Client: The target is a DUF4136 domain-containing protein from a Gammaproteobacteria bacterium.

Target sequence: MRLLLICSVLLLSSCATKSLTELVQAHPDYDVSQLKTFIWAEPAVQVIGILSGSGESDLTRRAQRLGQTILTNKGYVDAGPHKPDMIASLMIGAITQTSISQHKVDARQGYYDRTVSWTQENEYLRGGVAIILTNPDNGAIMWQGSAIDTLKPNQKTEGQKIGKFGKLVEQMLPASQ

Starting minibinder: MKKPWKNPGLSEKSFEMFVKNFKKYYEIDKDSKSEKAKRGLKFNLKQYSEIFGMEPEELLELVKQ

Backbone model:
């Protein structure tokens, strides 16, 4: 019976999450909804991981247009010749991520409680989109939103996936007031 | 000439842009006694470290030079 209990602990600790991760990180002292104007960073788009390489210039143009649409749909406007409130950067790509599973086996016998543990690395492909909004005066990241998910082996069409991730980030971005 | 960042997809041009931004922020706030400034620097150190794929201590060492 106690070996079955130990096996149950292993099952609980081995749960790997491969779910969609949506993350908003806002600087505690900035509220981007109070801002209005932006320009794109140079470079505007960073392609990372396995998506970098051949065809990158076309991908970056499409991604920047997507980022422009996201920002304008939320009421932000291109600064034009004027000083911007924000500098926008877009990150797209896919990276191999390691999830670390810690397995614990409790041996509760006699006079002591002893935990035996080991670490298992699991590799899977994670990809997505992030928007980063930076203060042009001091370089602070004021706001960052990202949508990242586990990519399936047959997901080769960057354009279809970028649009879906972009829509999720759009939902995270506060509207300009 | 070894690249200091560990995010393999990050281009040199993008790294130079982001590290310039973090250096500027660090130089403005590094010696501030304000809790507001300390909180903001901690936040930005975390964000930029994640962009570069670097440990925060590695990034701090890099920008102090």
């Amino acid at each position: 019976m106690r070996l079955l209990l130990i096996c149950s602990v292993l099952l609980l600790s081995s749960c790997a999450t491969k779910s969609l991760t949506e993350l908003v990180q806002a600087h505690p002292d900035y509220d981007v909804s109070q801002l209005k104007t932006f320009i794109w960073a140079e470079p505007a788009v960073q392609v990372i991981g396995i998506l970098s390489g051949s065809g990158e210039s076309d991908l970056t143009r499409r991604a920047q247009r997507l980022g422009q649409t996201i920002l304008t749909n939320k009421g932000y406007v291109d600064a034009g010749p004027h000083k911007p409130d924000m500098i926008a950067s877009l990150m797209i790509g896919a990276i191999t991520q390691t999830s670390i599973s810690q397995h614990k086996v409790d041996a509760r016998q006699g006079y002591y409680d002893r935990t035996v543990s080991w670490t298992q690395e699991n590799e899977y492909l994670r990809g997505g989109v992030a928007i980063i909004l930076t203060n042009p005066d001091n370089g602070a990241i004021m706001w960052q939103g990202s949508a990242i998910d586990t990519l399936k082996p047959n997901q080769k069409t960057e354009g279809q996936k970028i649009g879906k991730f972009g829509k999720l980030v759009e939902q995270m971005l506060p509207a300009s007031q | 000439m070894k690249k200091p960042w560990k995010n393999p997809g990050l281009s040199e041009k993008s790294f130079e842009m982001f590290v310039k931004n973090f250096k500027k922020y660090y130089e403005i706030d590094k010696d501030s006694k304000s809790e507001k400034a300390k909180r903001g620097l901690k936040f930005n150190l975390k964000q930029y470290s994640e962009i570069f794929g670097m440990e925060p201590e590695e990034l701090l060492e890099l920008v102090k030079q």

Consultant: Every structure and binding outcome discussed here is computed, and none is measured.

Client: In the binder's second helix, S14 hydrogen-bonds to the target's Q46. What does S14→T do?

Consultant: The modelled interaction gets stronger, and this variant becomes the reference. T14 keeps the hydrogen bond and also rests against Q46. Threonine adds a methyl group while retaining the hydroxyl, which probably gives a closer fit at no cost to the polar contact.

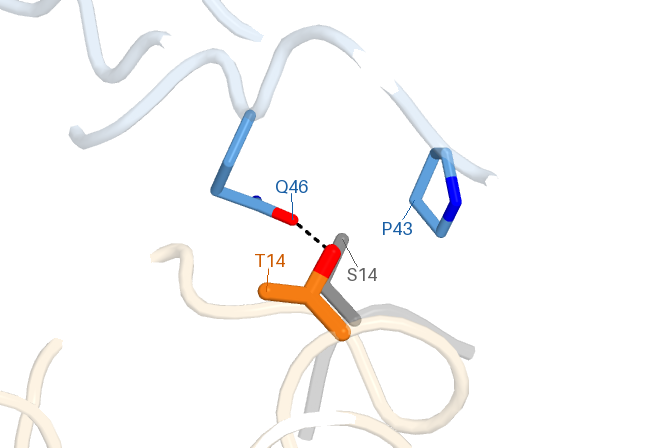
S14→T near the target's P43 and Q46, with the old side chain in gray, the new one in orange and target residues in blue. Only one of the repeated predictions is pictured each time, with dashes for its possible hydrogen bonds; the description keeps to bonds found in a majority of the models.

Client: The binder's L10, in a loop, lies against that same Q46. How about L10→K?

Consultant: It is predicted to bind far worse, and no reliable bound arrangement emerges. The target's nonpolar I48 and M91 are nearby, so a charged lysine is likely a poor substitute for leucine here.

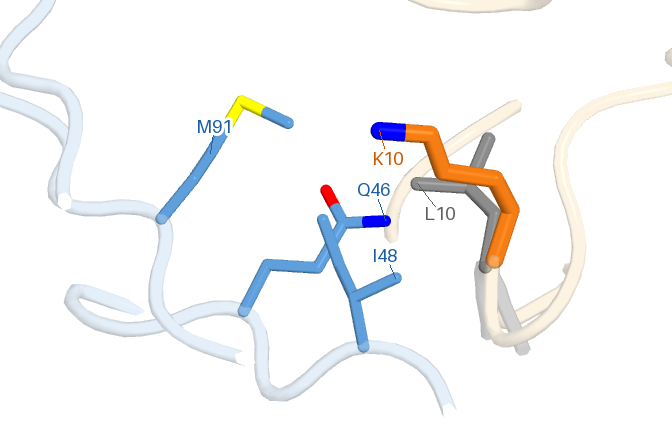
L10→K with the target's Q46, I48 and M91.

Client: E50, in the binder's third helix, touches the target's L5 and makes a backbone hydrogen bond with its S8. And E50→Q?

Consultant: Predicted binding is about the same, so the reference stays. Q50 only grazes the target's Q25, and the binder's R39 loses its contact with P28 and its salt bridge to D29. Neither those contacts nor the ones E50 made appear decisive.

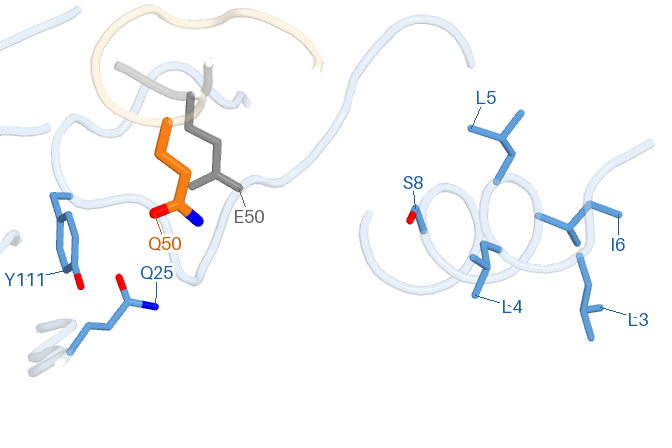
E50→Q with the target's L3 to I6, S8, Q25 and Y111.

Client: Next door, the binder's I51 lightly brushes the target's C7, M91, I132 and I141. What happens with I51→F?

Consultant: That swap is expected to hurt badly, and it leaves no trustworthy placement of the binder. The surroundings are nonpolar, so the trouble is probably shape: a broad, rigid ring may not fit where isoleucine does.

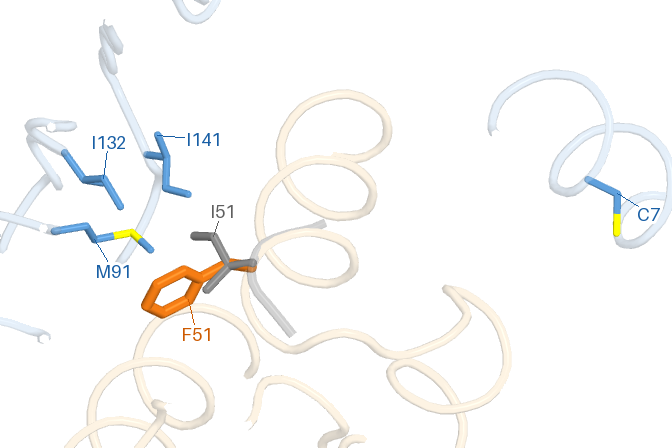
I51→F with the target's C7, M91, I132 and I141.

Client: The binder's G9 sits in a loop and hydrogen-bonds through its backbone to the target's Q46. What about G9→Y?

Consultant: The modelled interaction gets much weaker. Y9 keeps the backbone bond and adds contact with the target's I48, G49 and I95, so the contacts don't explain the loss. Glycine allows backbone angles that other residues resist, and the loop may need that freedom.

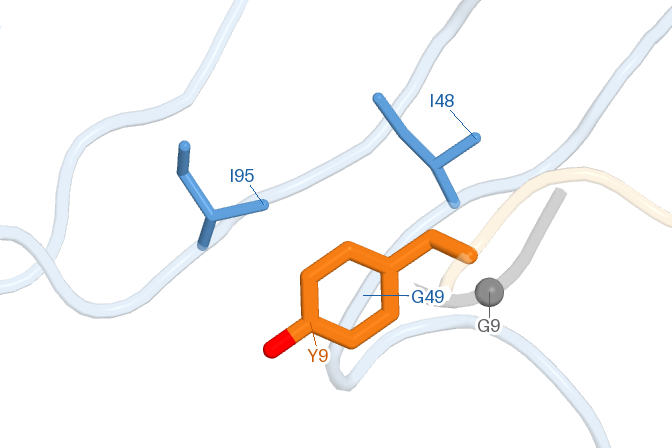
G9→Y with the target's I48, G49 and I95.

Client: N44, in the binder's third helix, nestles against the target's A140 and I141 and hydrogen-bonds to the I141 backbone. How does N44→W fare?

Consultant: Predicted binding is far worse, and the docking becomes uncertain. A small amide suits a close approach to a loop's backbone. Tryptophan probably crowds that spot and cannot reproduce the hydrogen bond.

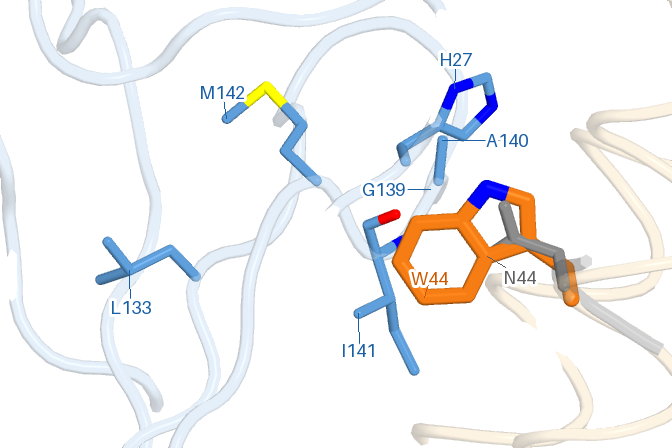
N44→W, with the variant laid onto the earlier design's pose, beside the target's H27, L133 and G139 to M142.

Client: In the binder's second helix, I28 leans on the target's N138. What does I28→V give?

Consultant: It is predicted to bind worse. V28 makes no lasting contact with the target. Valine is a carbon shorter and seems unable to reach the loop carrying N138, so I28 stays.

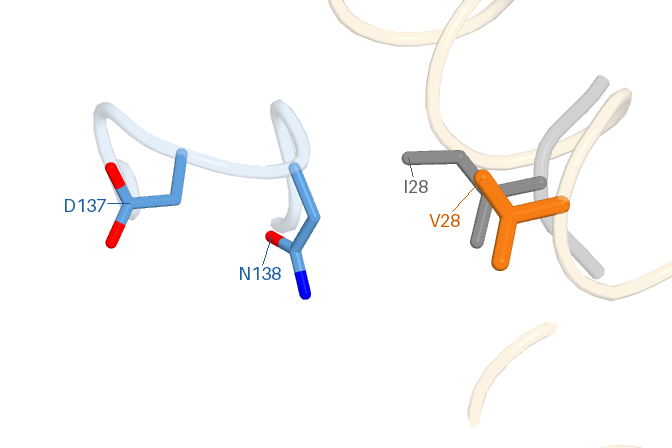
I28→V with the target's D137 and N138.

Client: P8, in the binder's first helix, just skims the target's I48 and G49. What about P8→S?

Consultant: This swap is expected to help, and it joins T14 in the reference. S8 still only skims I48, while elsewhere the binder's K46 gains a hydrogen bond to the target's Q25. The local contacts don't account for the improvement. Releasing proline's backbone constraint may let the binder settle differently, but that is a guess.

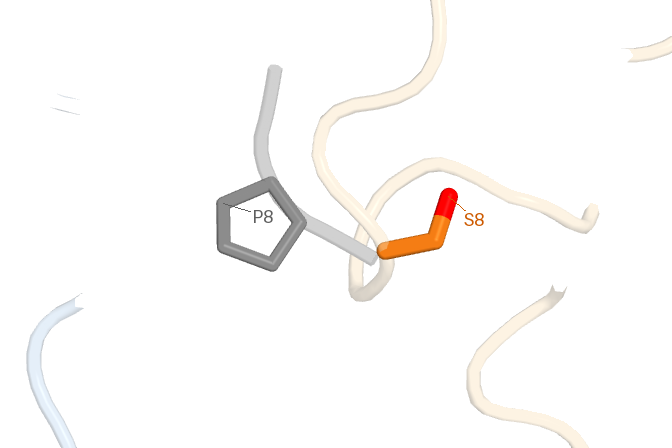
P8→S, with the old binder laid onto the new pose and no target residue close enough to draw.

Client: E35, in the binder's third helix, has no stable contact with the target. And E35→K?

Consultant: The modelled interaction is essentially unchanged, and the swap isn't kept. K35 doesn't engage the target either, which is presumably why reversing the charge matters so little.

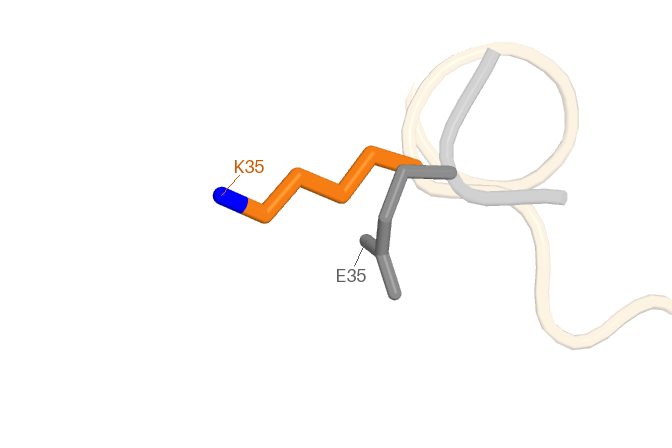
E35→K, with no target residue close enough to draw.

Client: Q47, in the same helix, lies against the target's Q25 and hydrogen-bonds to it and to Q144. What happens with Q47→P?

Consultant: It is predicted to bind much worse, with no dependable complex. Proline removes the side-chain amide and also lacks the backbone NH that a helix relies on. Lost bonds, a distorted helix or both could be responsible.

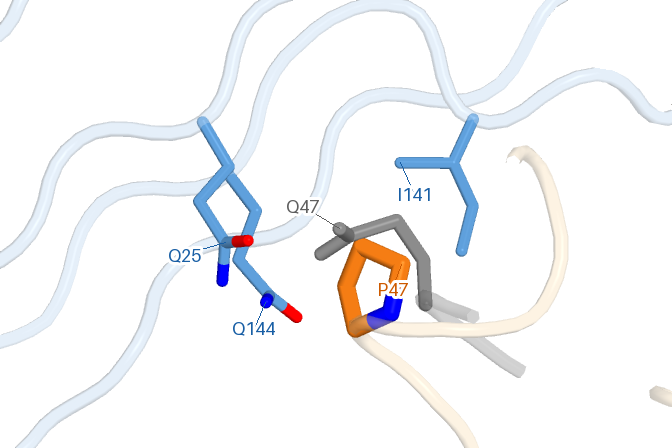
Q47→P, with the variant laid onto the earlier design's pose, beside the target's Q25, I141 and Q144.

Client: F18, in the binder's second helix, rests on S89 in one of the target's strands. How about F18→R?

Consultant: The modelled interaction weakens sharply, and the binder finds no convincing position. The target's M91 and I132 make this patch largely nonpolar, so arginine would probably bury a charge without a partner.

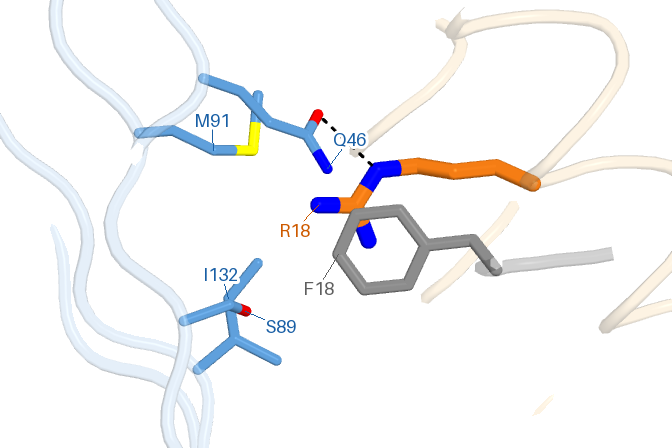
F18→R with the target's Q46, S89, M91 and I132.

Client: In the current reference, the binder's I51 sits against the target's I132. What does I51→M do?

Consultant: The variant is predicted to bind better and becomes the reference, carrying S8, T14 and M51. M51 now contacts the target's M91, although the hydrogen bond from the binder's K46 to Q25 disappears. Methionine is slender and flexible, so it may adapt to a space that isoleucine fills less well and that phenylalanine's ring cannot enter comfortably.

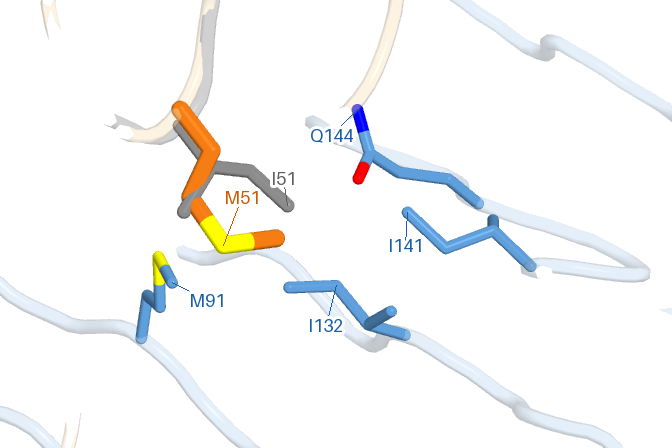
I51→M with the target's M91, I132, I141 and Q144.

Client: N7, in the binder's first helix, makes no persistent contact with the target. What about N7→E?

Consultant: It is expected neither to help nor to hurt, so N7 remains. E7 also stays clear of the target, and the added charge apparently has nothing there to act on.

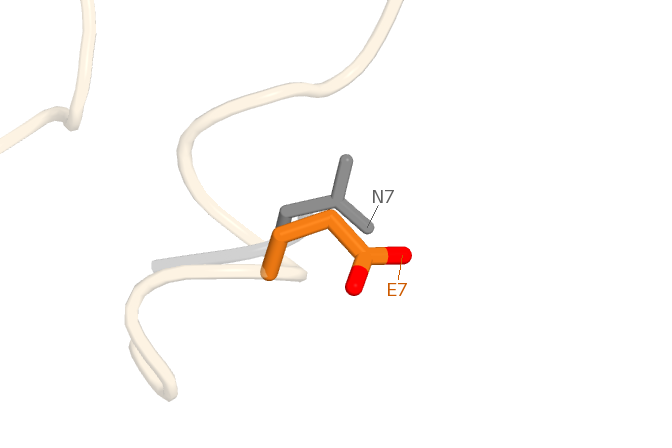
N7→E, with no target residue close enough to draw.

Client: The binder's F18 now lies against the target's M91 and I132. How does F18→L fare?

Consultant: Predicted binding is far worse. L18 only brushes M91, and a new contact between the binder's F43 and the target's I141 doesn't compensate. Taken with the arginine result, this suggests that the site needs the size and flat face of the ring, and that being nonpolar is not enough.

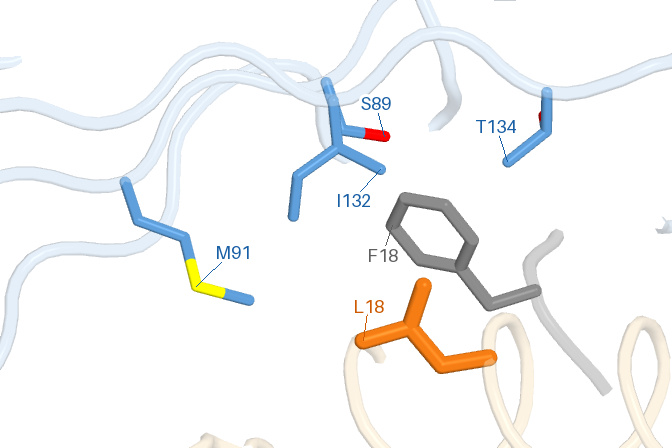
F18→L with the target's S89, M91, I132 and T134.

Client: The binder's E35 is still out of steady contact with the target. What does E35→K do now that M51 is in place?

Consultant: Again the modelled interaction hardly moves, and the reference stands. K35 remains unengaged, and the binder's F18 picks up contact with the target's S89 to no evident benefit. Position 35 seems indifferent to which charge it carries.

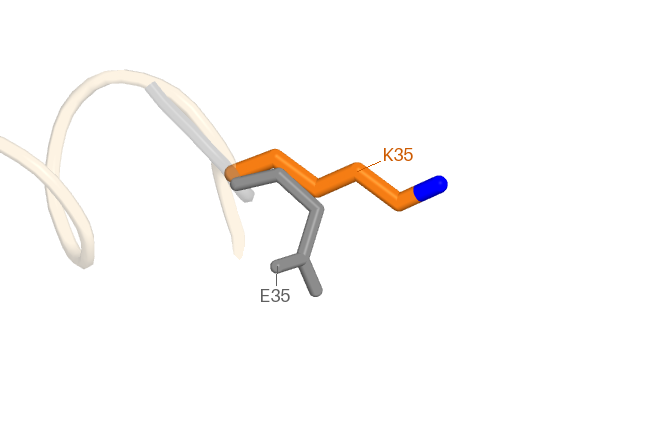
E35→K, with no target residue near enough to be shown.

Client: F43, in the binder's third helix, covers the target's Q25, A26, H27 and P28. And F43→Y?

Consultant: That is expected to hurt a great deal. Y43 hydrogen-bonds to the backbone of A26 and H27 and still touches both and P28, but leaves Q25. Elsewhere, the binder's K24 bonds to the P136 backbone, its Y25 touches G139, and its N44 bonds to H27. These gains don't explain the result. Perhaps the hydroxyl shifts the ring, or costs more to strip of water than its bonds repay.

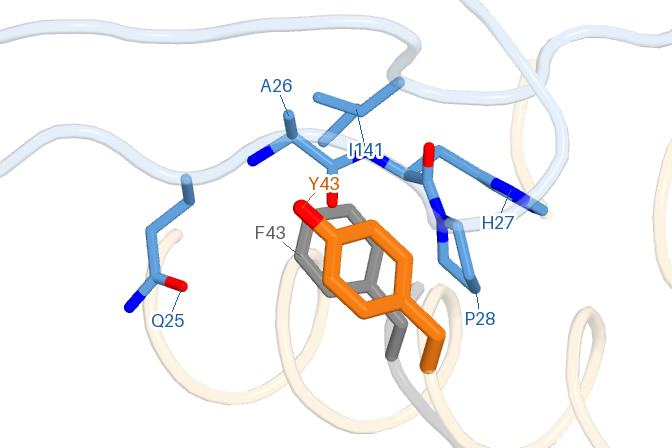
F43→Y with the target's Q25, A26, H27, P28 and I141.

Client: Which design comes out best overall?

Consultant: The one carrying P8→S/S14→T/I51→M. It is predicted to bind far better than the starting design, and its modelled interface is confident.

Final sequence: MKKPWKNSGLSEKTFEMFVKNFKKYYEIDKDSKSEKAKRGLKFNLKQYSEMFGMEPEELLELVKQ

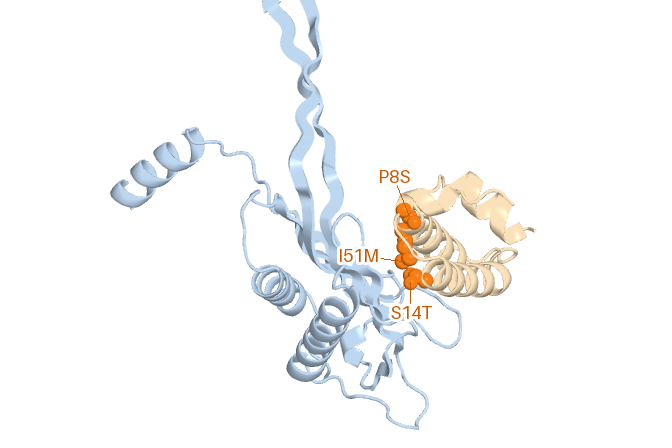
The whole final complex, with the target in pale blue, the binder in pale orange and the side chains that differ from the start as orange spheres.

Client: So what does this target want from a binder?

Consultant: The predictions favor well-fitted nonpolar side chains over the target's M91 and I132: phenylalanine at binder position 18, flexible methionine at 51, and leucine at 10, which touches M91 and Q46. The target's Q46 also takes hydrogen bonds from the binder's S11 and T14, and threonine is preferred to serine at 14. Nearby, the predictions favor glycine at 9 and serine over proline at 8.

Along the target's loop from D137 to I141, they favor a small amide at binder position 44 and isoleucine's reach at 28. The binder's K24, Y25 and Y48 also hydrogen-bond to that loop's backbone, though no swap tests them. Over the target's Q25 to P28, the preference is for phenylalanine at 43, with Q47 alongside. Binder positions 7, 35 and 50 tolerate the charge changes tried.

The predictions argue against positive charge at 10 or 18, a smaller side chain at 18 or 28, large rings at 9, 44 or 51, proline at 47, and an added hydroxyl at 43. They favor fit over extra contacts, since tyrosine at either 9 or 43 makes new ones and is still predicted to bind far worse.